Side-chain swaps in a minibinder against TusC

The target is TusC, a subunit of a sulfurtransferase complex from Pseudomonadota. Its site is a mostly helical surface where hydrophobic residues lie among charged ones. All structures and outcomes described here are computed predictions, and none comes from an experiment.

Target sequence: MPAAEPPTRHLVVVRRAPYGASLARTAIETALAVAAFEQPVDILFMGDGVLQLLGQQDSQASGSRNMGRLLASLPLYDIEAVYVDGQAAAAYGVDLANSPVAATALTPAQVRELMDRCDKLLGF

Starting binder, 80 residues: SEAADKILNALIGAMKDLGIPVPEDLESEIEEYAKEKGPDIDAINAIVVKHVRKQRDSISEGTMMKLLLKMFKIAKENGQ

Predicted starting complex, target first:
């Protein structure tokens, strides 16, 4: 058996706000499926997607409460790396301490580096 | 709870329809979780995935994907 190549690294990028759009839920479900097959997957929230990380009181106004519960389940799938565009989060006033999932804020350079390092980038 | 039982039965039904063996301890683990934390379908789905992954060598990728799609549909319908 030849030595295995490193596992394909997936990056799921969430760009959509929670307001009525099902594409963000599809993005997270895709990440869950990748993790269920034990493939490496990172998640990056950017653009309007940073609004997915709003705390419970803010998300009730947006109708995104079910997304918060789904995001809170990510650690149960052993999804290790959740990132957010720090500039976008700051611009929208997203308090990461209240986020339904722990997310690491990235600088613009770190966002570019993350996107460059992945083998498969899945944009939503 | 009655909500947790309905979700569990739907998930077990999906597994049986796909020919996936139902682990012996699945029902009790889900019941314990729901008793302690409430019937959170997204967490229950994660419990199901954890147990089914232990059978990964005996389950085709296509069958696993079909299960995941059924589970996500159940979650969408019951998480509102």
């Amino acid at each position: 058996m030849p030595a295995a190549e490193p596992p394909t690294r997936h990056l799921v990028v969430v760009r959509r706000a929670p307001y009525g759009a099902s594409l963000a839920r599809t993005a997270i479900e895709t990440a869950l499926a990748v993790a269920a097959f034990e493939q490496p997957v990172d998640i990056l929230f950017m653009g309007d997607g940073v609004l997915q990380l709003l705390g419970q009181q803010d998300s009730q106004a947006s109708g995104s409460r079910n997304m918060g519960r789904l995001l809170a389940s990510l650690p149960l799938y052993d999804i290790e790396a959740v990132y957010v565009d720090g500039q976008a989060a700051a611009a929208y006033g997203v308090d990461l301490a209240n986020s339904p999932v722990a997310a690491t804020a990235l600088t613009p350079a770190q966002v570019r580096e993350l996107m460059d390092r992945c083998d498969k980038l899945l944009g939503f | 709870s009655e909500a947790a039982d309905k979700i569990l039965n739907a998930l077990i039904g999906a597994m049986k329809d796909l020919g996936i063996p139902v682990p012996e301890d699945l029902e009790s683990e889900i019941e314990e979780y729901a008793k302690e934390k409430g019937p959170d379908i997204d967490a229950i789905n994660a419990i199901v995935v954890k147990h089914v992954r232990k059978q990964r060598d005996s389950i085709s990728e296509g069958t696993m994907m079909k299960l995941l799609l059924k589970m996500f549909k159940i979650a969408k319908e019951n998480g509102q």

At the start, binder helix 3 places A46 and V49 against target Y77, while its D42, R53 and R56 form salt bridges. Binder helix 4 gathers E61, M64, M65 and L68 around target F37 and lays F72 against target E29 and L32. Each mutant is made from the best design so far, called the parent, and compared with it.

What does N45->D do in binder helix 3? It brings a large predicted loss. N45 only grazes target Y77, and with aspartate the binder has no reliable placement. So light a contact explains little, though a new charge may be costly to shield from water here. The starting design remains the parent.

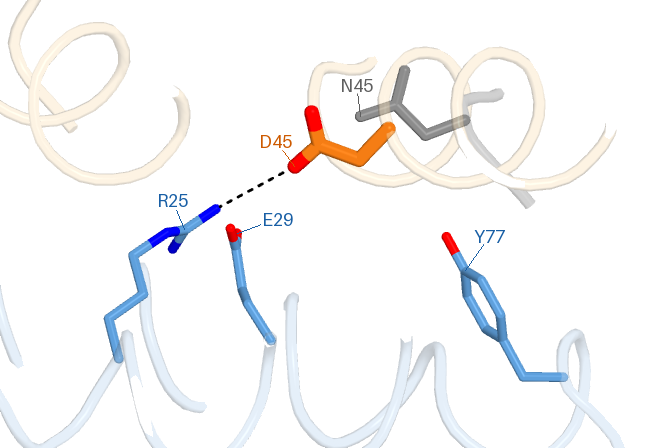
Binder N45->D near target R25, E29 and Y77, with the old side chain gray, the new one orange and target residues blue. Only one of the repeated predictions is pictured each time, with dashes for its possible hydrogen bonds; the discussion ignores those that don't recur across predictions.

How does L68->V in binder helix 4 fare? The modelled interaction gets much weaker. L68 rests against target A33, A36 and F37, whereas the mutant's position is uncertain. Valine is also hydrophobic but is shorter, which suggests that this particular parent depends on leucine's reach. The swap is set aside.

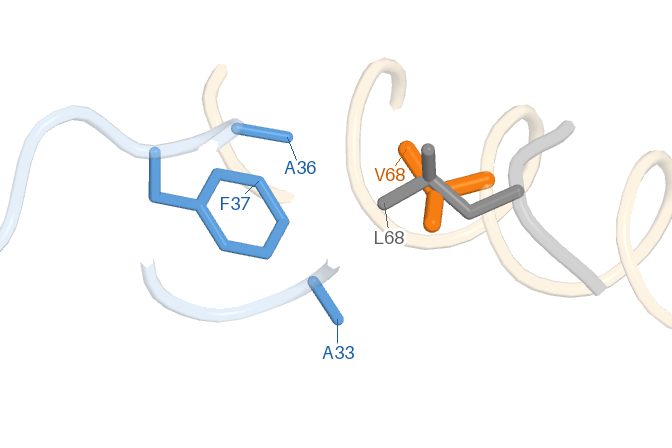
Binder L68->V beside target A33, A36 and F37.

What follows from A46->M in binder helix 3? This mutant is predicted to bind far more weakly. Alanine's methyl group fits against target L76 and Y77, and no convincing complex emerges with methionine. The longer side chain probably lacks room, and the parent keeps A46.

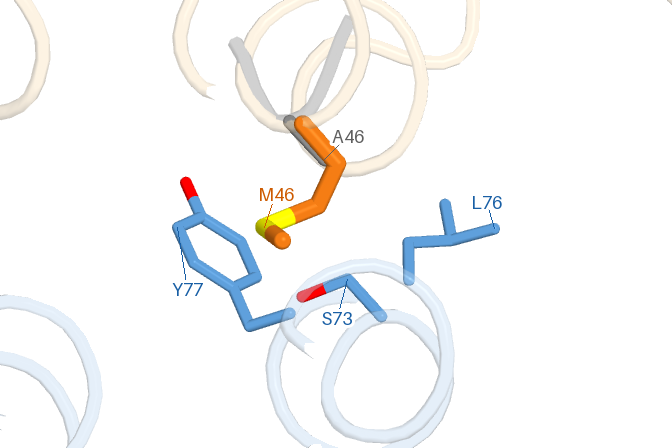
Binder A46->M, overlaid on the parent's pose, with target S73, L76 and Y77.

What if binder helix 4 takes L68->E? The result is a large predicted loss. Leucine's partners, target A33, A36 and F37, have nonpolar side chains that cannot compensate for a buried charge. That mismatch may be why the glutamate mutant cannot be placed with confidence. The parent is unchanged.

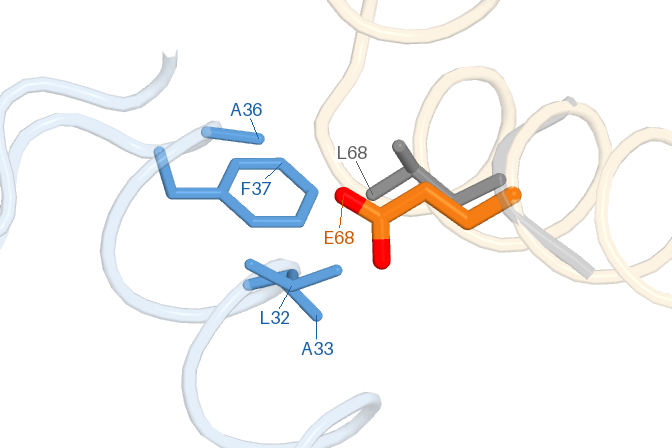
Binder L68->E, overlaid on the parent's pose, with target L32, A33, A36 and F37.

How does the binder respond to R53->L in helix 3? Its modelled interaction becomes far weaker. R53 forms salt bridges with target E38 and D78, both in loops. Leucine cannot pair with either acid, a likely reason that the mutant finds no dependable arrangement on the target. Arginine stays.

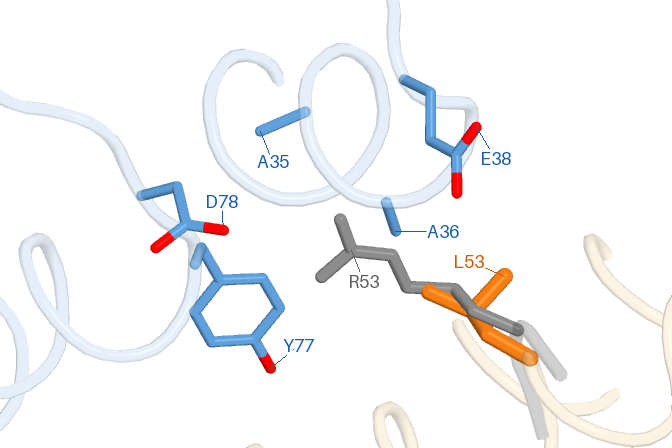
Binder R53->L among target A35, A36, E38, Y77 and D78.

What comes of A46->S in binder helix 3? Predicted binding falls sharply. Serine adds only a hydroxyl to the side chain that meets target L76 and Y77, yet the bound position becomes uncertain. The hydroxyl may lose its water without gaining a hydrogen-bond partner, and serine also favors helices less than alanine does. The swap is dropped.

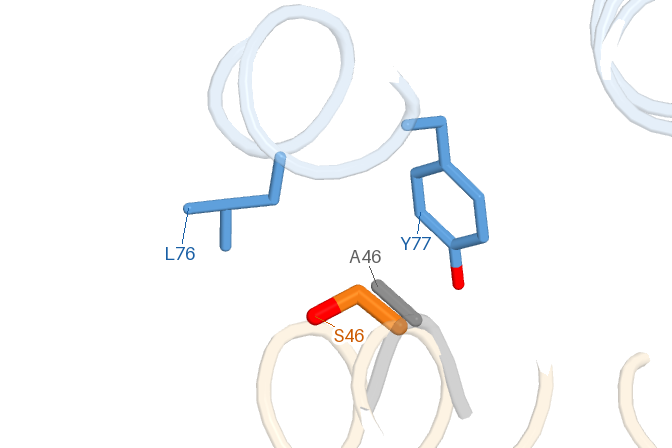
Binder A46->S next to target L76 and Y77.

Where does L68->N in binder helix 4 lead? It leads to a large predicted loss. Leucine's packing against target A33, A36 and F37 gives way to a poorly defined complex. Asparagine is neutral and roughly leucine's shape, so polarity even without charge seems to suit this patch badly. The parent retains L68.

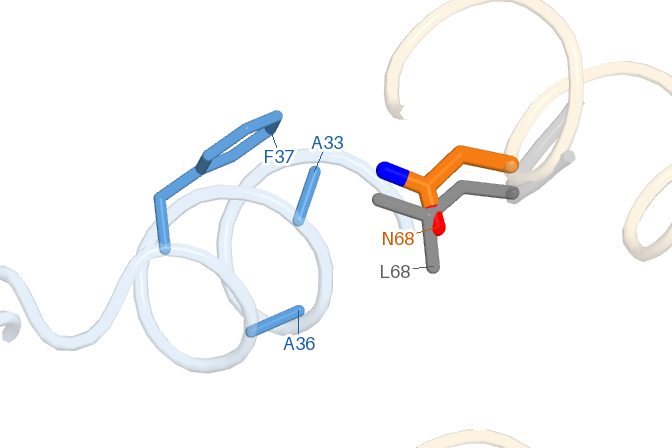
Binder L68->N, superposed on the parent's pose, with target A33, A36 and F37.

What is the effect of V49->F in binder helix 3? The mutant is predicted to bind much more weakly. Valine nestles against target A36 and Y77, while phenylalanine yields no trustworthy fit. Both are hydrophobic, so the ring's bulk is the likelier problem. V49 is kept.

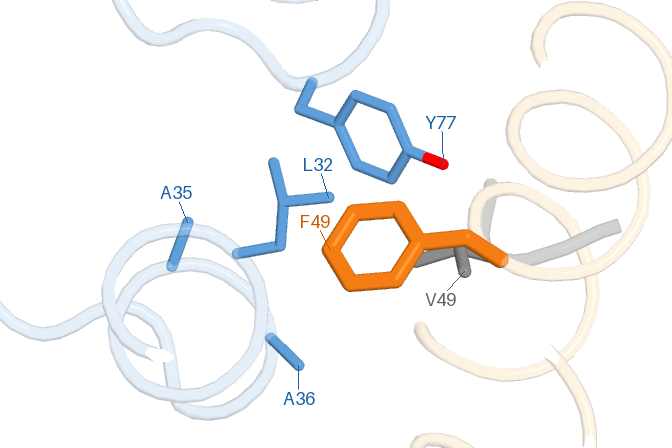
Binder V49->F with target L32, A35, A36 and Y77.

How does A46->D in binder helix 3 turn out? The modelled interaction weakens greatly, and the swap is discarded. Alanine's contacts with target L76 and Y77 have no reliable counterpart in the mutant. Taken with methionine and serine, aspartate suggests that this position needs to be both small and nonpolar.

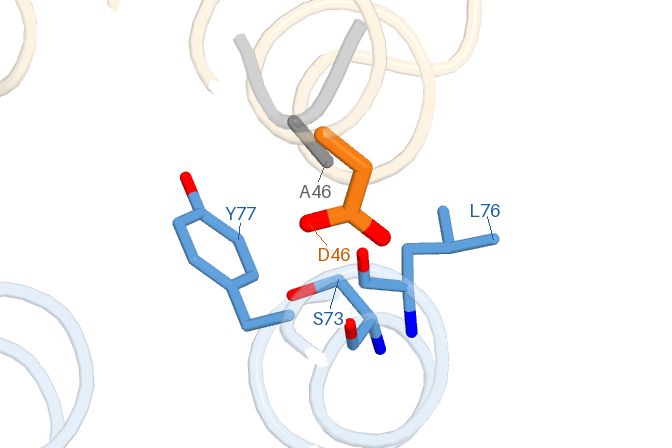
Binder A46->D, superposed on the parent's pose, with target S73, L76 and Y77.

What happens with M65->Y in binder helix 4? There is a predicted loss, though a less severe one. Methionine lies against target F37, which tyrosine only brushes, and binder D42 also stops packing against target R69. A flexible chain may follow the surface of F37 better than a rigid ring can. The parent keeps M65.

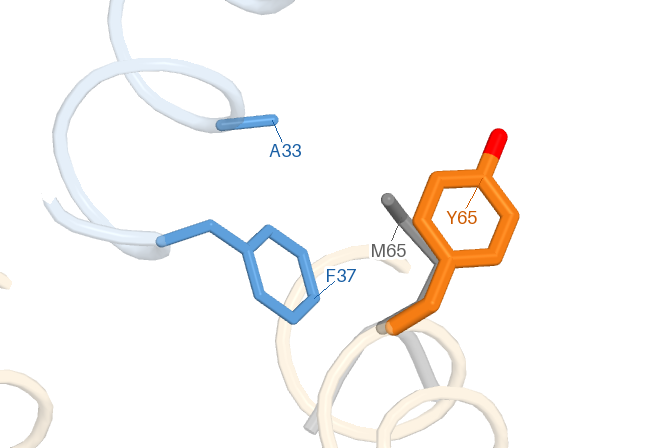
Binder M65->Y beside target A33 and F37.

What does A75->D bring to binder helix 4? It is predicted to make binding far weaker. A75 has just a glancing contact with target R25, and the mutant's placement is too uncertain to show any salt bridge. The contacts do not explain the loss, but a nearby opposite charge evidently guarantees nothing. Alanine remains.

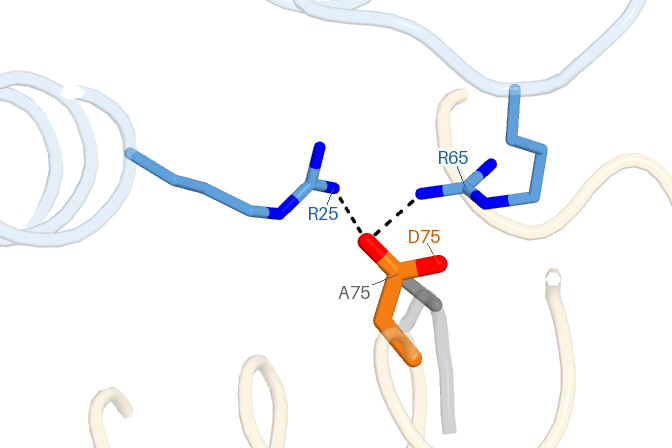
Binder A75->D with target R25 and R65.

How does N45->L in binder helix 3 compare with the parent? It gives a large predicted loss and is left behind. Asparagine's faint contact with target Y77 is replaced by an unresolved interface. Since acidic and hydrophobic replacements both fare badly, the neutral amide may matter in a way the contacts do not reveal.

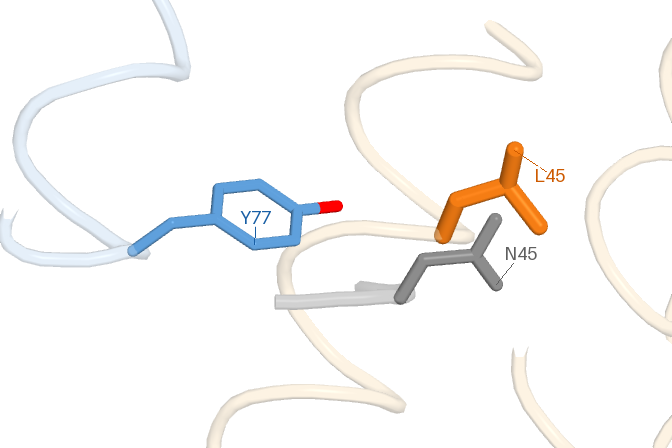
Binder N45->L next to target Y77.

What results from A4->L in binder helix 1? The modelled interaction gets stronger. Neither residue makes lasting contact with the target, so the contacts offer no explanation. Leucine might improve packing within the binder and so steady its binding helices. This mutant becomes the parent.

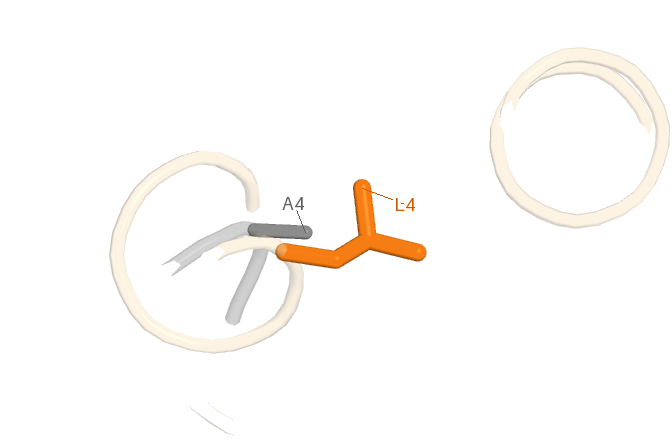
Binder A4->L, with no target residue near enough to draw.

What does P21->K do in a binder loop? The mutant is predicted to bind more tightly. Neither proline nor lysine consistently touches the target, so the effect is presumably indirect, perhaps through a freer backbone or the added charge. The new parent carries both L4 and K21.

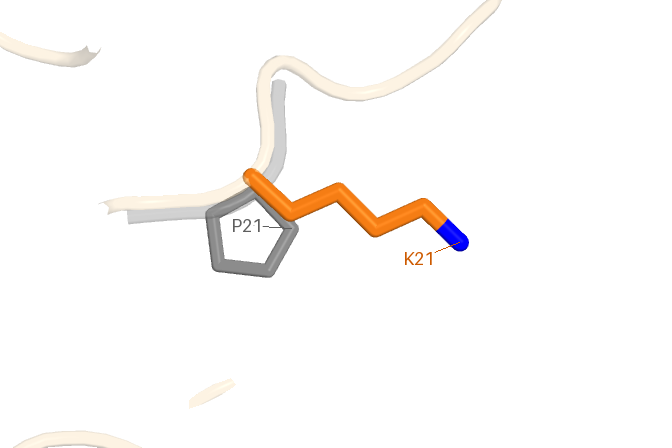
Binder P21->K, with no target residue within drawing range.

What happens when the binder combines D40->E in a loop, D42->F in helix 3 and L68->V in helix 4? Together they give a predicted gain. E40 preserves the salt bridge that D40 makes with target R69, but not its packing. D42, which in this parent also pairs with R69, gives way to a phenylalanine that loses the salt bridge and still lies against target R69 and L70. The ring plausibly suits leucine and the hydrocarbon stretch of arginine. V68 holds on to target A33 but lets go of A36 and F37.

Elsewhere, binder M64 now reaches target A36, binder F72 reaches target L70, and binder Q80 gains a backbone hydrogen bond with target R25. Binder R53 loses its salt bridge to target E38, and binder M65 leaves target F37. The new contacts may offset valine's short reach, which is costly in the starting design, but no single swap can be credited. All three pass into the parent.

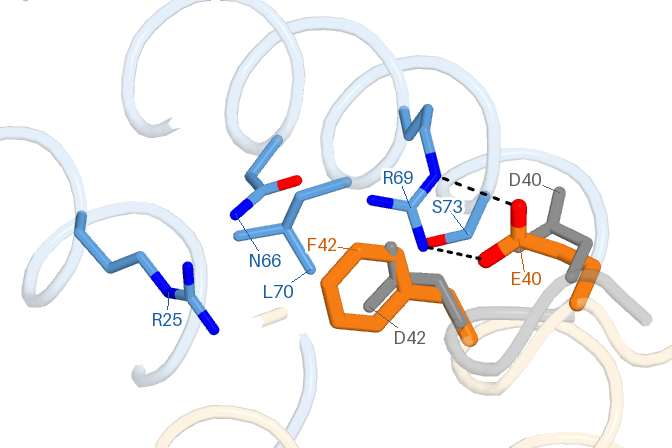
Binder D42->F and D40->E with target R25, N66, R69, L70 and S73.

How does the binder fare with E40->V in the loop plus M64->Q and F72->Y in helix 4? The modelled interaction gets much weaker. In the parent, E40 pairs with target R69, M64 covers target A36 and F37, and F72 meets target E29, L32 and L70. The mutant has no credible bound arrangement. Removing a salt bridge and adding polarity at two packing positions could each contribute, and their effects cannot be separated. None is kept.

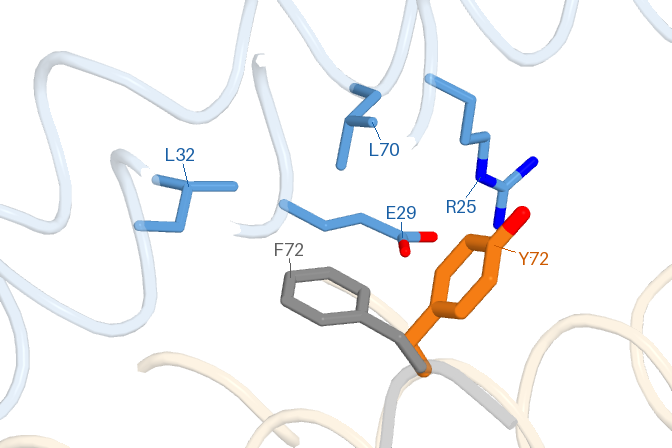
Binder F72->Y, overlaid on the parent's pose, with target R25, E29, L32 and L70.

What comes of F42->Y in binder helix 3 with E61->K and K76->R in helix 4? The set produces a large predicted loss. Y42 keeps the contact with target L70 but leaves R69, making a hydrogen bond to target R25 and a backbone hydrogen bond with target Y77. K61 rests on target F37 as E61 does. R76 retains the salt bridge to target E29, while shedding both the packing and the close like-charge approach of K76 to target R25.

Binder M65 regains target F37, but binder V49 loses target Y77, binder F72 loses target L70, and binder Q80 loses its backbone bond with target R25. The new hydrogen bonds may come at the expense of packing across the site, though no one swap can be blamed. The parent stands.

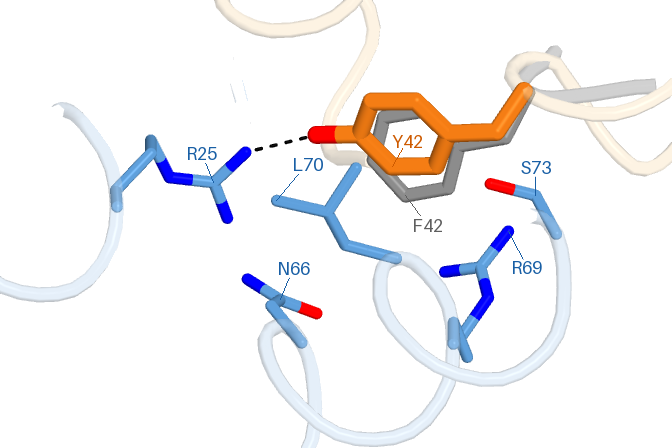
Binder F42->Y with target R25, N66, R69, L70 and S73.

The best design overall carries A4->L, P21->K, D40->E, D42->F and L68->V. It is predicted to bind far more tightly than the starting design, and its interface is modelled with confidence.

Final binder: SEALDKILNALIGAMKDLGIKVPEDLESEIEEYAKEKGPEIFAINAIVVKHVRKQRDSISEGTMMKLVLKMFKIAKENGQ

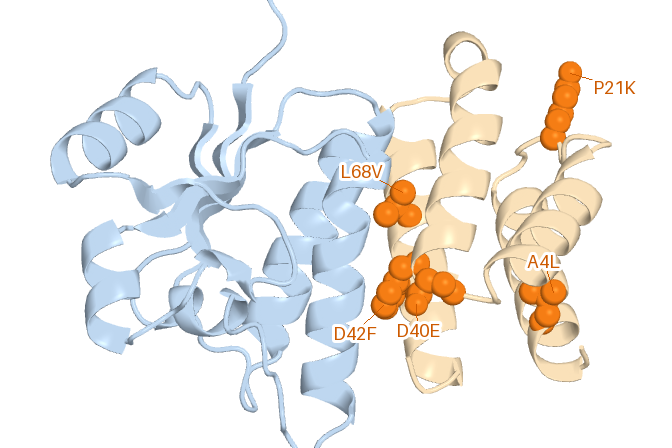
The whole final complex, with the target pale blue, the binder pale orange and side chains that differ from the start as orange spheres.

Against this target, the predictions favor closely fitted nonpolar packing bordered by polar contacts. On binder helix 3, that means alanine at 46 against target L76 and Y77, compact valine at 49 against target A36 and Y77, and asparagine retained at 45. On helix 4, binder M64, M65 and V68 cover the patch formed by target A33, A36 and F37, while binder F72 spans target E29, L32 and L70. Position 68 favors an aliphatic side chain, with valine supported only in the later design that also has E40 and F42 facing target R69.

Around this packing, the favored binder pairs E40, R56 and K76 with target R69, E38 and E29, respectively. It keeps R53, which ends up hydrogen-bonded to the backbone of target A35 and A36, and its terminal G79 and Q80 make backbone hydrogen bonds with target N66. Binder L4 and K21 bring predicted gains without steady target contact. The predictions argue against extra bulk at 46 or 49, polar or acidic residues at 46 or 68, leucine at 53, tyrosine at 65 and aspartate at 75. Added polarity at 42, 64 and 72 also looks unfavorable, although that evidence comes only from combined swaps.